# Mutating a minibinder against a DUF1905 domain

The target is a DUF1905 domain-containing protein from Alphaproteobacteria: MAEGFTFTARILRKEAFLPRYVVVKPEFVLGRTGSFAALVSLNGSAPFARTVHPWGKGSEAFFFNLTEPQCRKAGVDTGSVCEVRVEPLDR

The starting design is a 72-residue minibinder: MEFSPEEERAIERAAEVLERIAGIDEERGRRLLERRRDDDEFYDILYLAEGVDEGSEEFRREFKRFVVRILQ

A model of the two together, with the target as the first chain:
């Protein structure tokens, strides 16, 4: 059974002082209630660790933030559309 | 000190939430957040705190679990 998943997403940012982030649709996180550690890859680049968090504002979606080095290494920025792979590290 | 006005307000809001949800003294919570400003989890906490009041009891419980683990 594959616990990892892949989807296409746009890199988002709410404000200039906040990090970029990716929304994870509810269908990929069914059964989850809280934050989980994962390996993330953007556009097939080397994976990096992030914590994936519930959105919480009446939504069942999750999200994870991206650091500036993570975006730079993957060649993405706010507004980029990229292939996102998420491999949960918990069981 | 080196935070923008927007960041200072977000830290203040997050510290208030930390006290309500996790029992961390507001001033101590502020200092803990400020000391972690270069940590990946700093902005995660700011983001999550904004959703606590509209979140379910389960969301608030999971938020508490996360921040206690990170800030301890």
């Amino acid at each position: 059974m594959a616990e990892g998943f892949t989807f296409t997403a746009r890199i988002l940012r709410k404000e200039a002082f906040l990090p970029r982030y990716v929304v994870v649709k509810p269908e990929f996180v069914l059964g989850r209630t809280g934050s989980f550690a994962a390996l993330v890859s953007l556009n097939g680049s080397a994976p990096f660790a992030r914590t994936v968090h519930p959105w919480g504002k009446g939504s069942e979606a999750f999200f994870f933030n991206l650091t500036e080095p993570q975006c730079r290494k993957a060649g993405v920025d706010t507004g980029s559309v990229c292939e996102v792979r998420v491999e949960p590290l918990d069981r | 000190m080196e935070f923008s006005p927007e960041e200072e307000r977000a830290i203040e809001r997050a510290a208030e939430v930390l006290e309500r949800i996790a029992g961390i003294d507001e001033e101590r919570g502020r200092r803990l957040l400020e000391r972690r400003r270069d940590d990946d989890e700093f902005y995660d906490i700011l983001y999550l705190a904004e959703g606590v009041d509209e979140g379910s009891e389960e969301f608030r419980r999971e938020f508490k679990r996360f921040v206690v683990r990170i800030l301890q």

The binder's helix 3 lies across target strands bearing Tyr21, Arg50, His53, Phe63 and Asn65, and reaches the loop residues Leu18 and Pro19. Helix 1 meets the target's Phe17, while helix 4 covers Thr33, Gly34, His53, Pro54 and Gly56.

Nothing here is measured: the structures are predicted, and each effect on binding is inferred from a model's scoring of the interface. Every variant is compared with the reference, the best design so far, and mutations are always in the binder.

## Glu6→Arg, Leu48→Thr, Phe66→Ala

What do Glu6→Arg, Leu48→Thr and Phe66→Ala do together? The variant is far inferior by the score. In the reference, Glu6 rests on the target's Phe17, Leu48 on His53 and Phe63, and Phe66 on His53. The variant cannot be placed reliably. Shrinking two hydrophobic side chains may uncover His53, though the charge reversal could also matter.

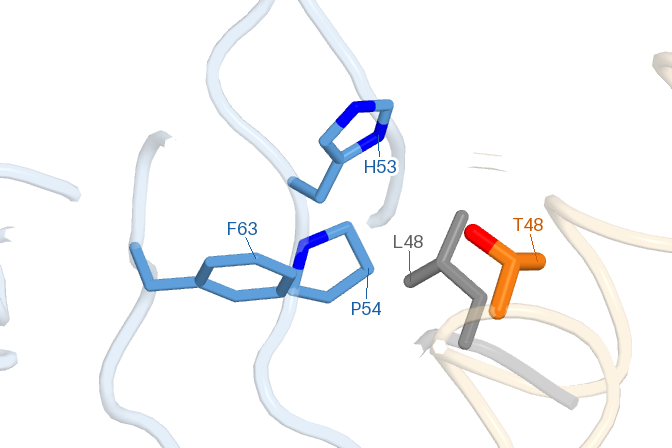
Leu48→Thr overlaid on the earlier pose near target His53, Pro54 and Phe63, with the old side chain gray, the new one orange and target residues blue. Throughout, dashed lines are the polar contacts of just the one model drawn; the text goes by what most predictions agree on, which may be fewer bonds.

## Glu50→Leu

How does Glu50→Leu fare in helix 3? By the score, it is far inferior. Glu50 only grazes the target's Lys57, yet with leucine the binder's position becomes uncertain. Losing a negative charge near lysine may matter, but so faint a contact explains little.

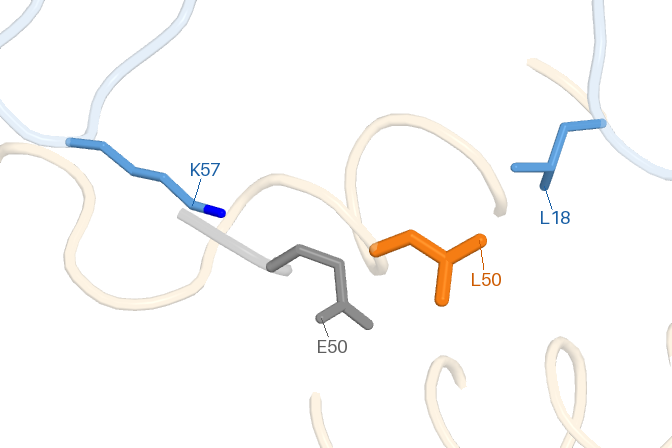
Glu50→Leu beside target Leu18 and Lys57.

## Glu6→Val, Glu7→Asp, Phe66→Leu

What about Glu6→Val, Glu7→Asp and Phe66→Leu? This combination is also far inferior, with no dependable pose. Both glutamates lie against the target's Phe17, and Phe66 against His53. All three replacements are smaller and may reach less well, but their effects cannot be separated.

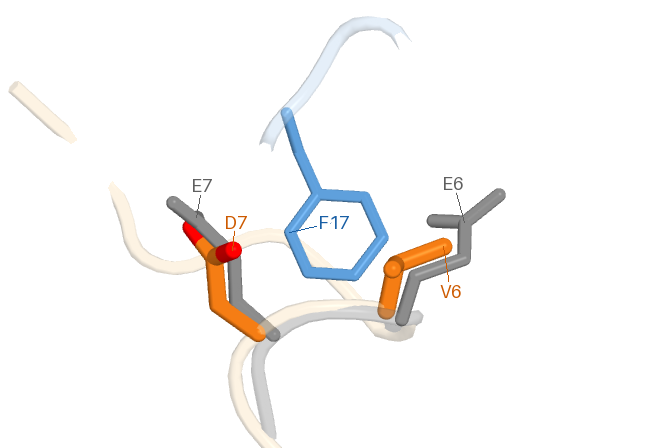
Glu6→Val and Glu7→Asp overlaid on the earlier pose near target Phe17.

## Glu7→Phe, Glu58→Ala, Glu62→Met

Where do Glu7→Phe, Glu58→Ala and Glu62→Met lead? The score rates the variant far inferior. Glu7 contacts the target's Phe17, while Glu58 and Glu62 sit against the loop at Thr33. Removing three charges changes both patches at once, and the model finds no convincing arrangement.

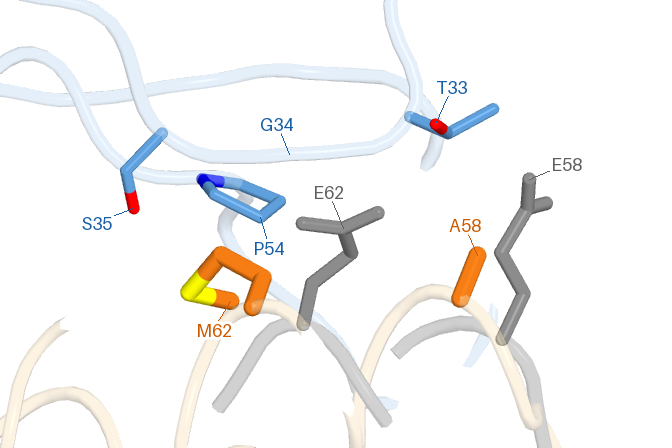
Glu62→Met and Glu58→Ala near target Thr33, Gly34, Ser35 and Pro54.

## Glu6→Val

What does Glu6→Val do alone? It is inferior by the score. Valine keeps the contact with the target's Phe17, but the binder's Tyr47 loses its packing on Leu18 and Pro19 and its hydrogen bond to the Pro19 backbone, bonding to Lys14 instead. The cost seems to arise away from the mutated residue.

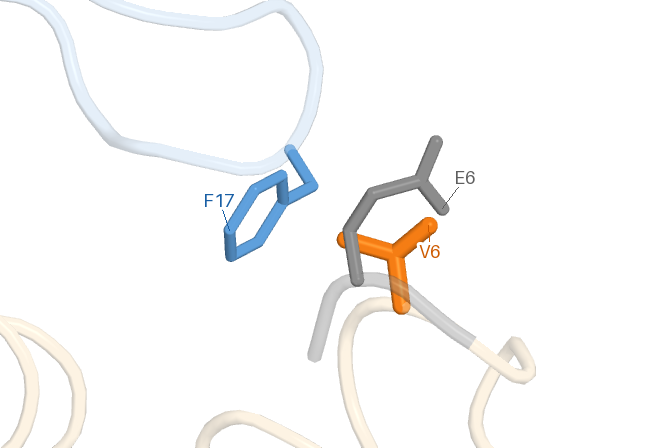
Glu6→Val beside target Phe17.

## Glu62→Trp

How does helix 4 respond to Glu62→Trp? The result is far inferior, and its docking is uncertain. Glu62 fits against the target's Thr33 and Gly34. A bulky ring may suit this loop less well than a flexible, polar side chain.

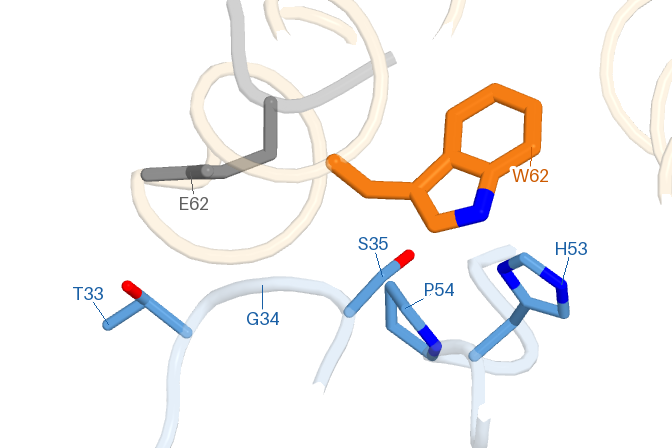
Glu62→Trp overlaid on the earlier pose near target Thr33, Gly34, Ser35, His53 and Pro54.

## Tyr47→Phe, Glu58→His, Phe66→Thr

What follows from Tyr47→Phe, Glu58→His and Phe66→Thr? The score marks the trio as inferior. Tyr47 nestles among the target's Leu18, Pro19, Tyr21 and Phe63 and hydrogen-bonds to the Pro19 backbone, which phenylalanine's side chain cannot do. Glu58 meets Thr33, and Phe66 meets His53. Without a trustworthy new pose, no single mutation can be blamed.

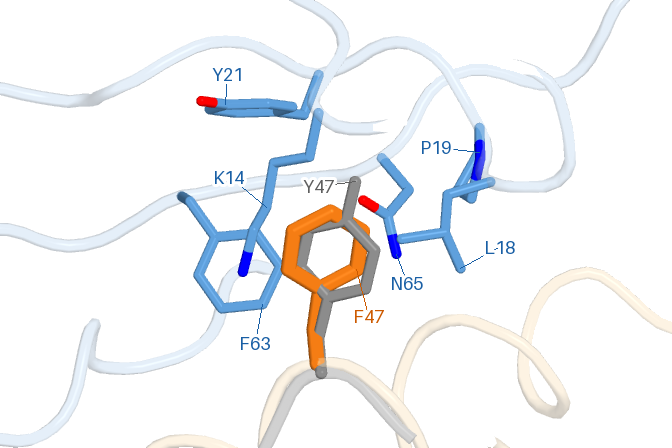
Tyr47→Phe among target Lys14, Leu18, Pro19, Tyr21, Phe63 and Asn65.

## Gly51→Ala

What difference does Gly51→Ala make in helix 3? It is superior by the score and becomes the reference. Glycine brushes the target's Lys57, whereas alanine brushes Trp55, and the binder's Glu62 gains a hydrogen bond to Thr33. Alanine favors helices more than glycine does, so it may steady this segment while adding little bulk.

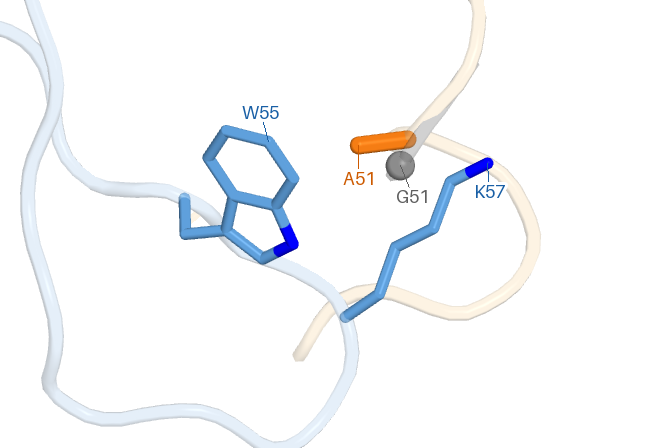
Gly51→Ala beside target Trp55 and Lys57.

## Glu54→Gln

And Glu54→Gln, a turn further along? This variant scores as far inferior, with no reliable placement. Glu54 has only a glancing contact with the target's Lys57. Glutamine keeps the size but removes the charge, so, as with Glu50, attraction to the lysine may count for more than the contact suggests.

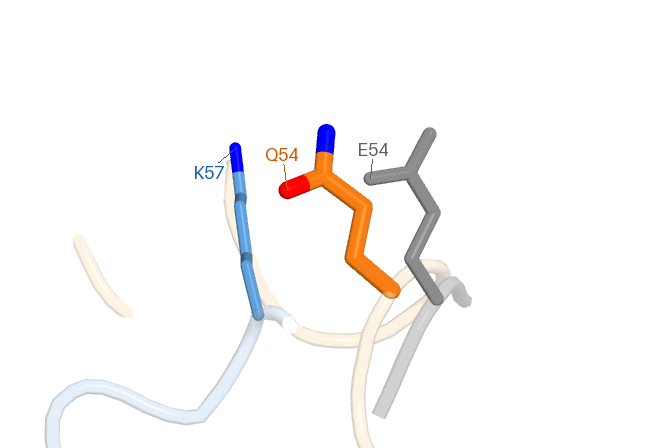
Glu54→Gln overlaid on the earlier pose near target Lys57.

## Ser4→Thr, Tyr47→Phe, Phe66→Trp

How do Ser4→Thr, Tyr47→Phe and Phe66→Trp combine? The variant is superior by the score, and all three are carried forward. Ser4 skims the target's Phe17, while Thr4 makes no lasting contact. Phe47 gives up the hydrogen bond to Pro19 but keeps the reference's packing on Lys14, Leu18, Pro19 and Phe63, adding Tyr21 and Asn65. Trp66 stays on His53 and extends to Ser35. Broader aromatic packing is a plausible cause, although no mutation can be credited alone.

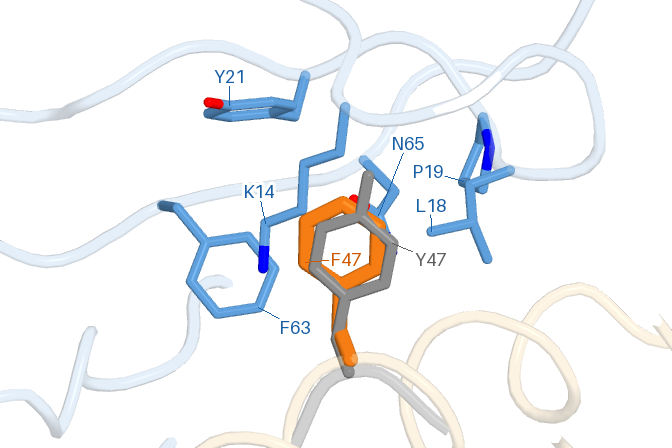
Tyr47→Phe among target Lys14, Leu18, Pro19, Tyr21, Phe63 and Asn65.

## Glu6→Met, Glu7→Met, Leu48→Asn

What happens with Glu6→Met, Glu7→Met and Leu48→Asn? By the score, the variant is far inferior, and its pose is unresolved. The methionines replace both glutamates on the target's Phe17, while asparagine puts a polar group where leucine meets His53 and Phe63. This echoes the variant containing Thr48, though neither isolates that position.

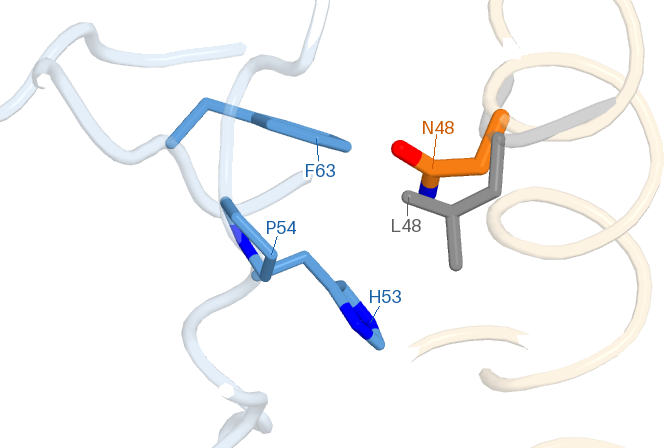
Leu48→Asn overlaid on the earlier pose near target His53, Pro54 and Phe63.

## Asp44→Leu, Phe47→Tyr, Trp66→Arg

What is the effect of Asp44→Leu, Phe47→Tyr and Trp66→Arg? The set proves far inferior by the score. Asp44 forms a salt bridge with the target's Arg50 and hydrogen bonds with His53 and Asn65, none of which leucine's side chain can supply. Position 47 regains its hydroxyl, and arginine replaces the ring on Ser35 and His53. No firm pose emerges, and the lost polar network is a likely contributor.

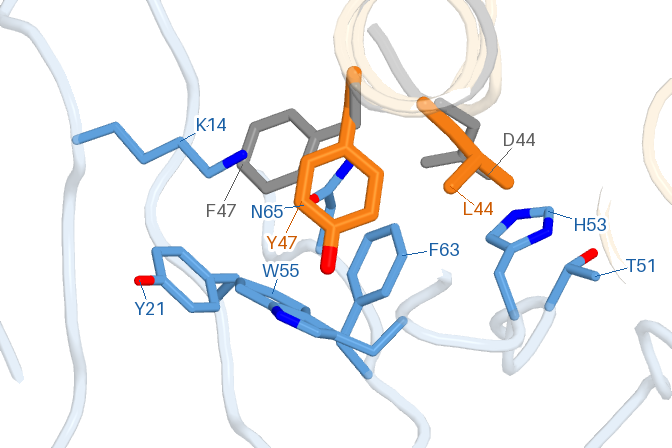
Phe47→Tyr and Asp44→Leu overlaid on the earlier pose near target Lys14, Tyr21, Thr51, His53, Trp55, Phe63 and Asn65.

## Tyr43→Leu

How does Tyr43→Leu compare? It is far inferior, leaving the binder's placement in doubt. Tyr43, in helix 3, lies on the target's Pro19. Aromatic rings stack well against proline, and branched leucine probably cannot offer the same flat face.

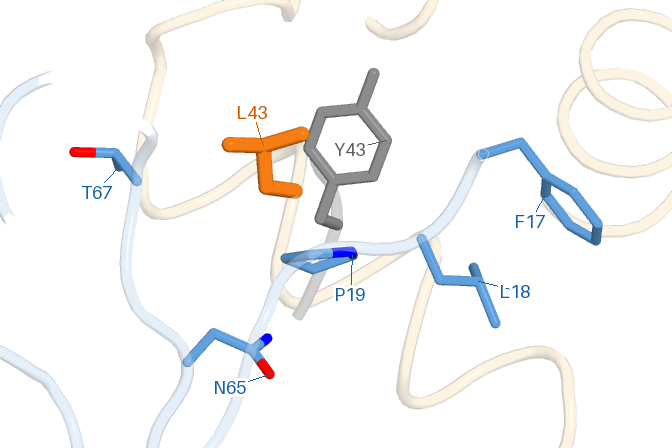
Tyr43→Leu near target Phe17, Leu18, Pro19, Asn65 and Thr67.

## Glu58→Leu

What does Glu58→Leu bring to helix 4? The score is essentially unchanged, so the reference keeps Glu58. Both side chains rest on the target's Thr33, suggesting that this contact does not need a charge.

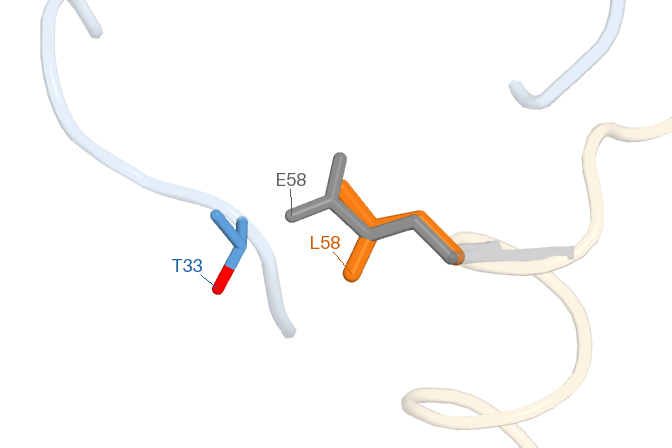
Glu58→Leu beside target Thr33.

## Glu7→Ile

How does Glu7→Ile fare in helix 1? It is superior by the score and becomes the new reference. Both residues contact the target's Phe17, but isoleucine offers the ring a compact hydrocarbon surface in place of a charged one, which probably makes a better match.

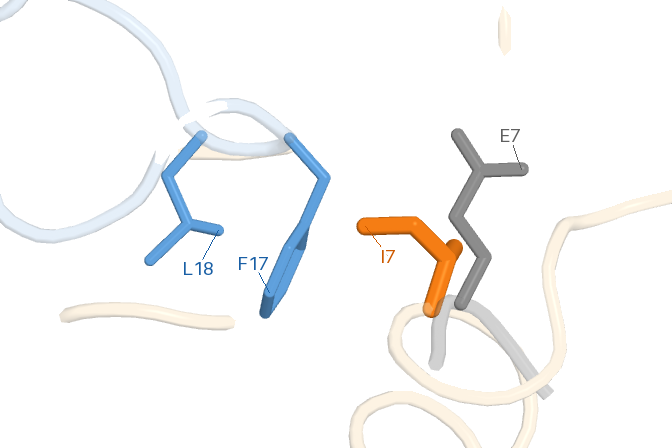
Glu7→Ile beside target Phe17 and Leu18.

## Ile7→Phe

And Ile7→Phe at the same spot? The score finds it far inferior. Phenylalanine still touches the target's Phe17, but the binder's Tyr43 loses Leu18, while its Asp40 gains packing on Arg50. The larger ring may nudge the binder out of position, though these small shifts hardly explain so large a drop.

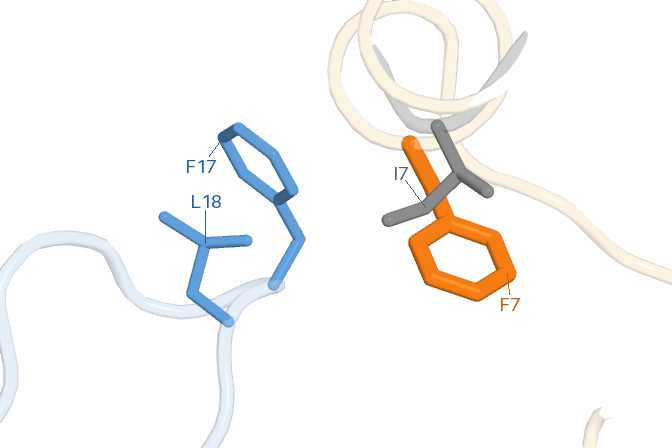
Ile7→Phe beside target Phe17 and Leu18.

## What this target wants from a binder

The best design carries Ser4→Thr, Glu7→Ile, Tyr47→Phe, Gly51→Ala and Phe66→Trp. It is far superior to the start by the score, and its interface is predicted with confidence.

Its sequence is: MEFTPEIERAIERAAEVLERIAGIDEERGRRLLERRRDDDEFYDILFLAEAVDEGSEEFRREFKRWVVRILQ

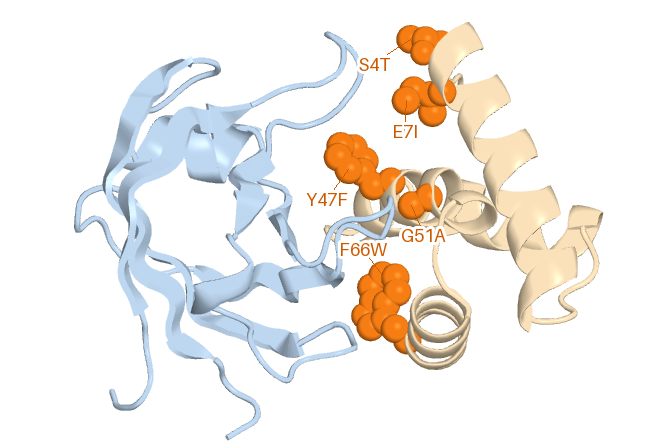
The final complex, with the target pale blue, the binder pale orange and the side chains that differ from the start as orange spheres.

The predictions favor an interface carried by helix 3. The binder's Asp40 and Asp44 pair with the target's Arg50, and Asp44 also bonds to His53 and Asn65. Beside them, the preferred design has aromatic Tyr43 on Leu18 and Pro19, Phe47 between that loop and Phe63, and hydrophobic Leu48 on His53 and Phe63. Small Ala51 fits against Gly56 and Lys57.

On the flanks, the predictions favor compact, hydrophobic Ile7 alongside Glu6 on the target's Phe17. Helix 4 offers Phe59 to Pro54 and Gly56, polar Glu62 to Thr33, and Trp66 to Ser35 and His53, while position 58 accepts glutamate or leucine.

The computed results argue against removing the charge from the binder's Glu50 or Glu54, and against valine at 6, phenylalanine at 7, leucine at 43 or tryptophan at 62. Replacing Asp44, making position 48 polar and losing the ring at 66 also look unfavorable, though that evidence comes only from combined mutations.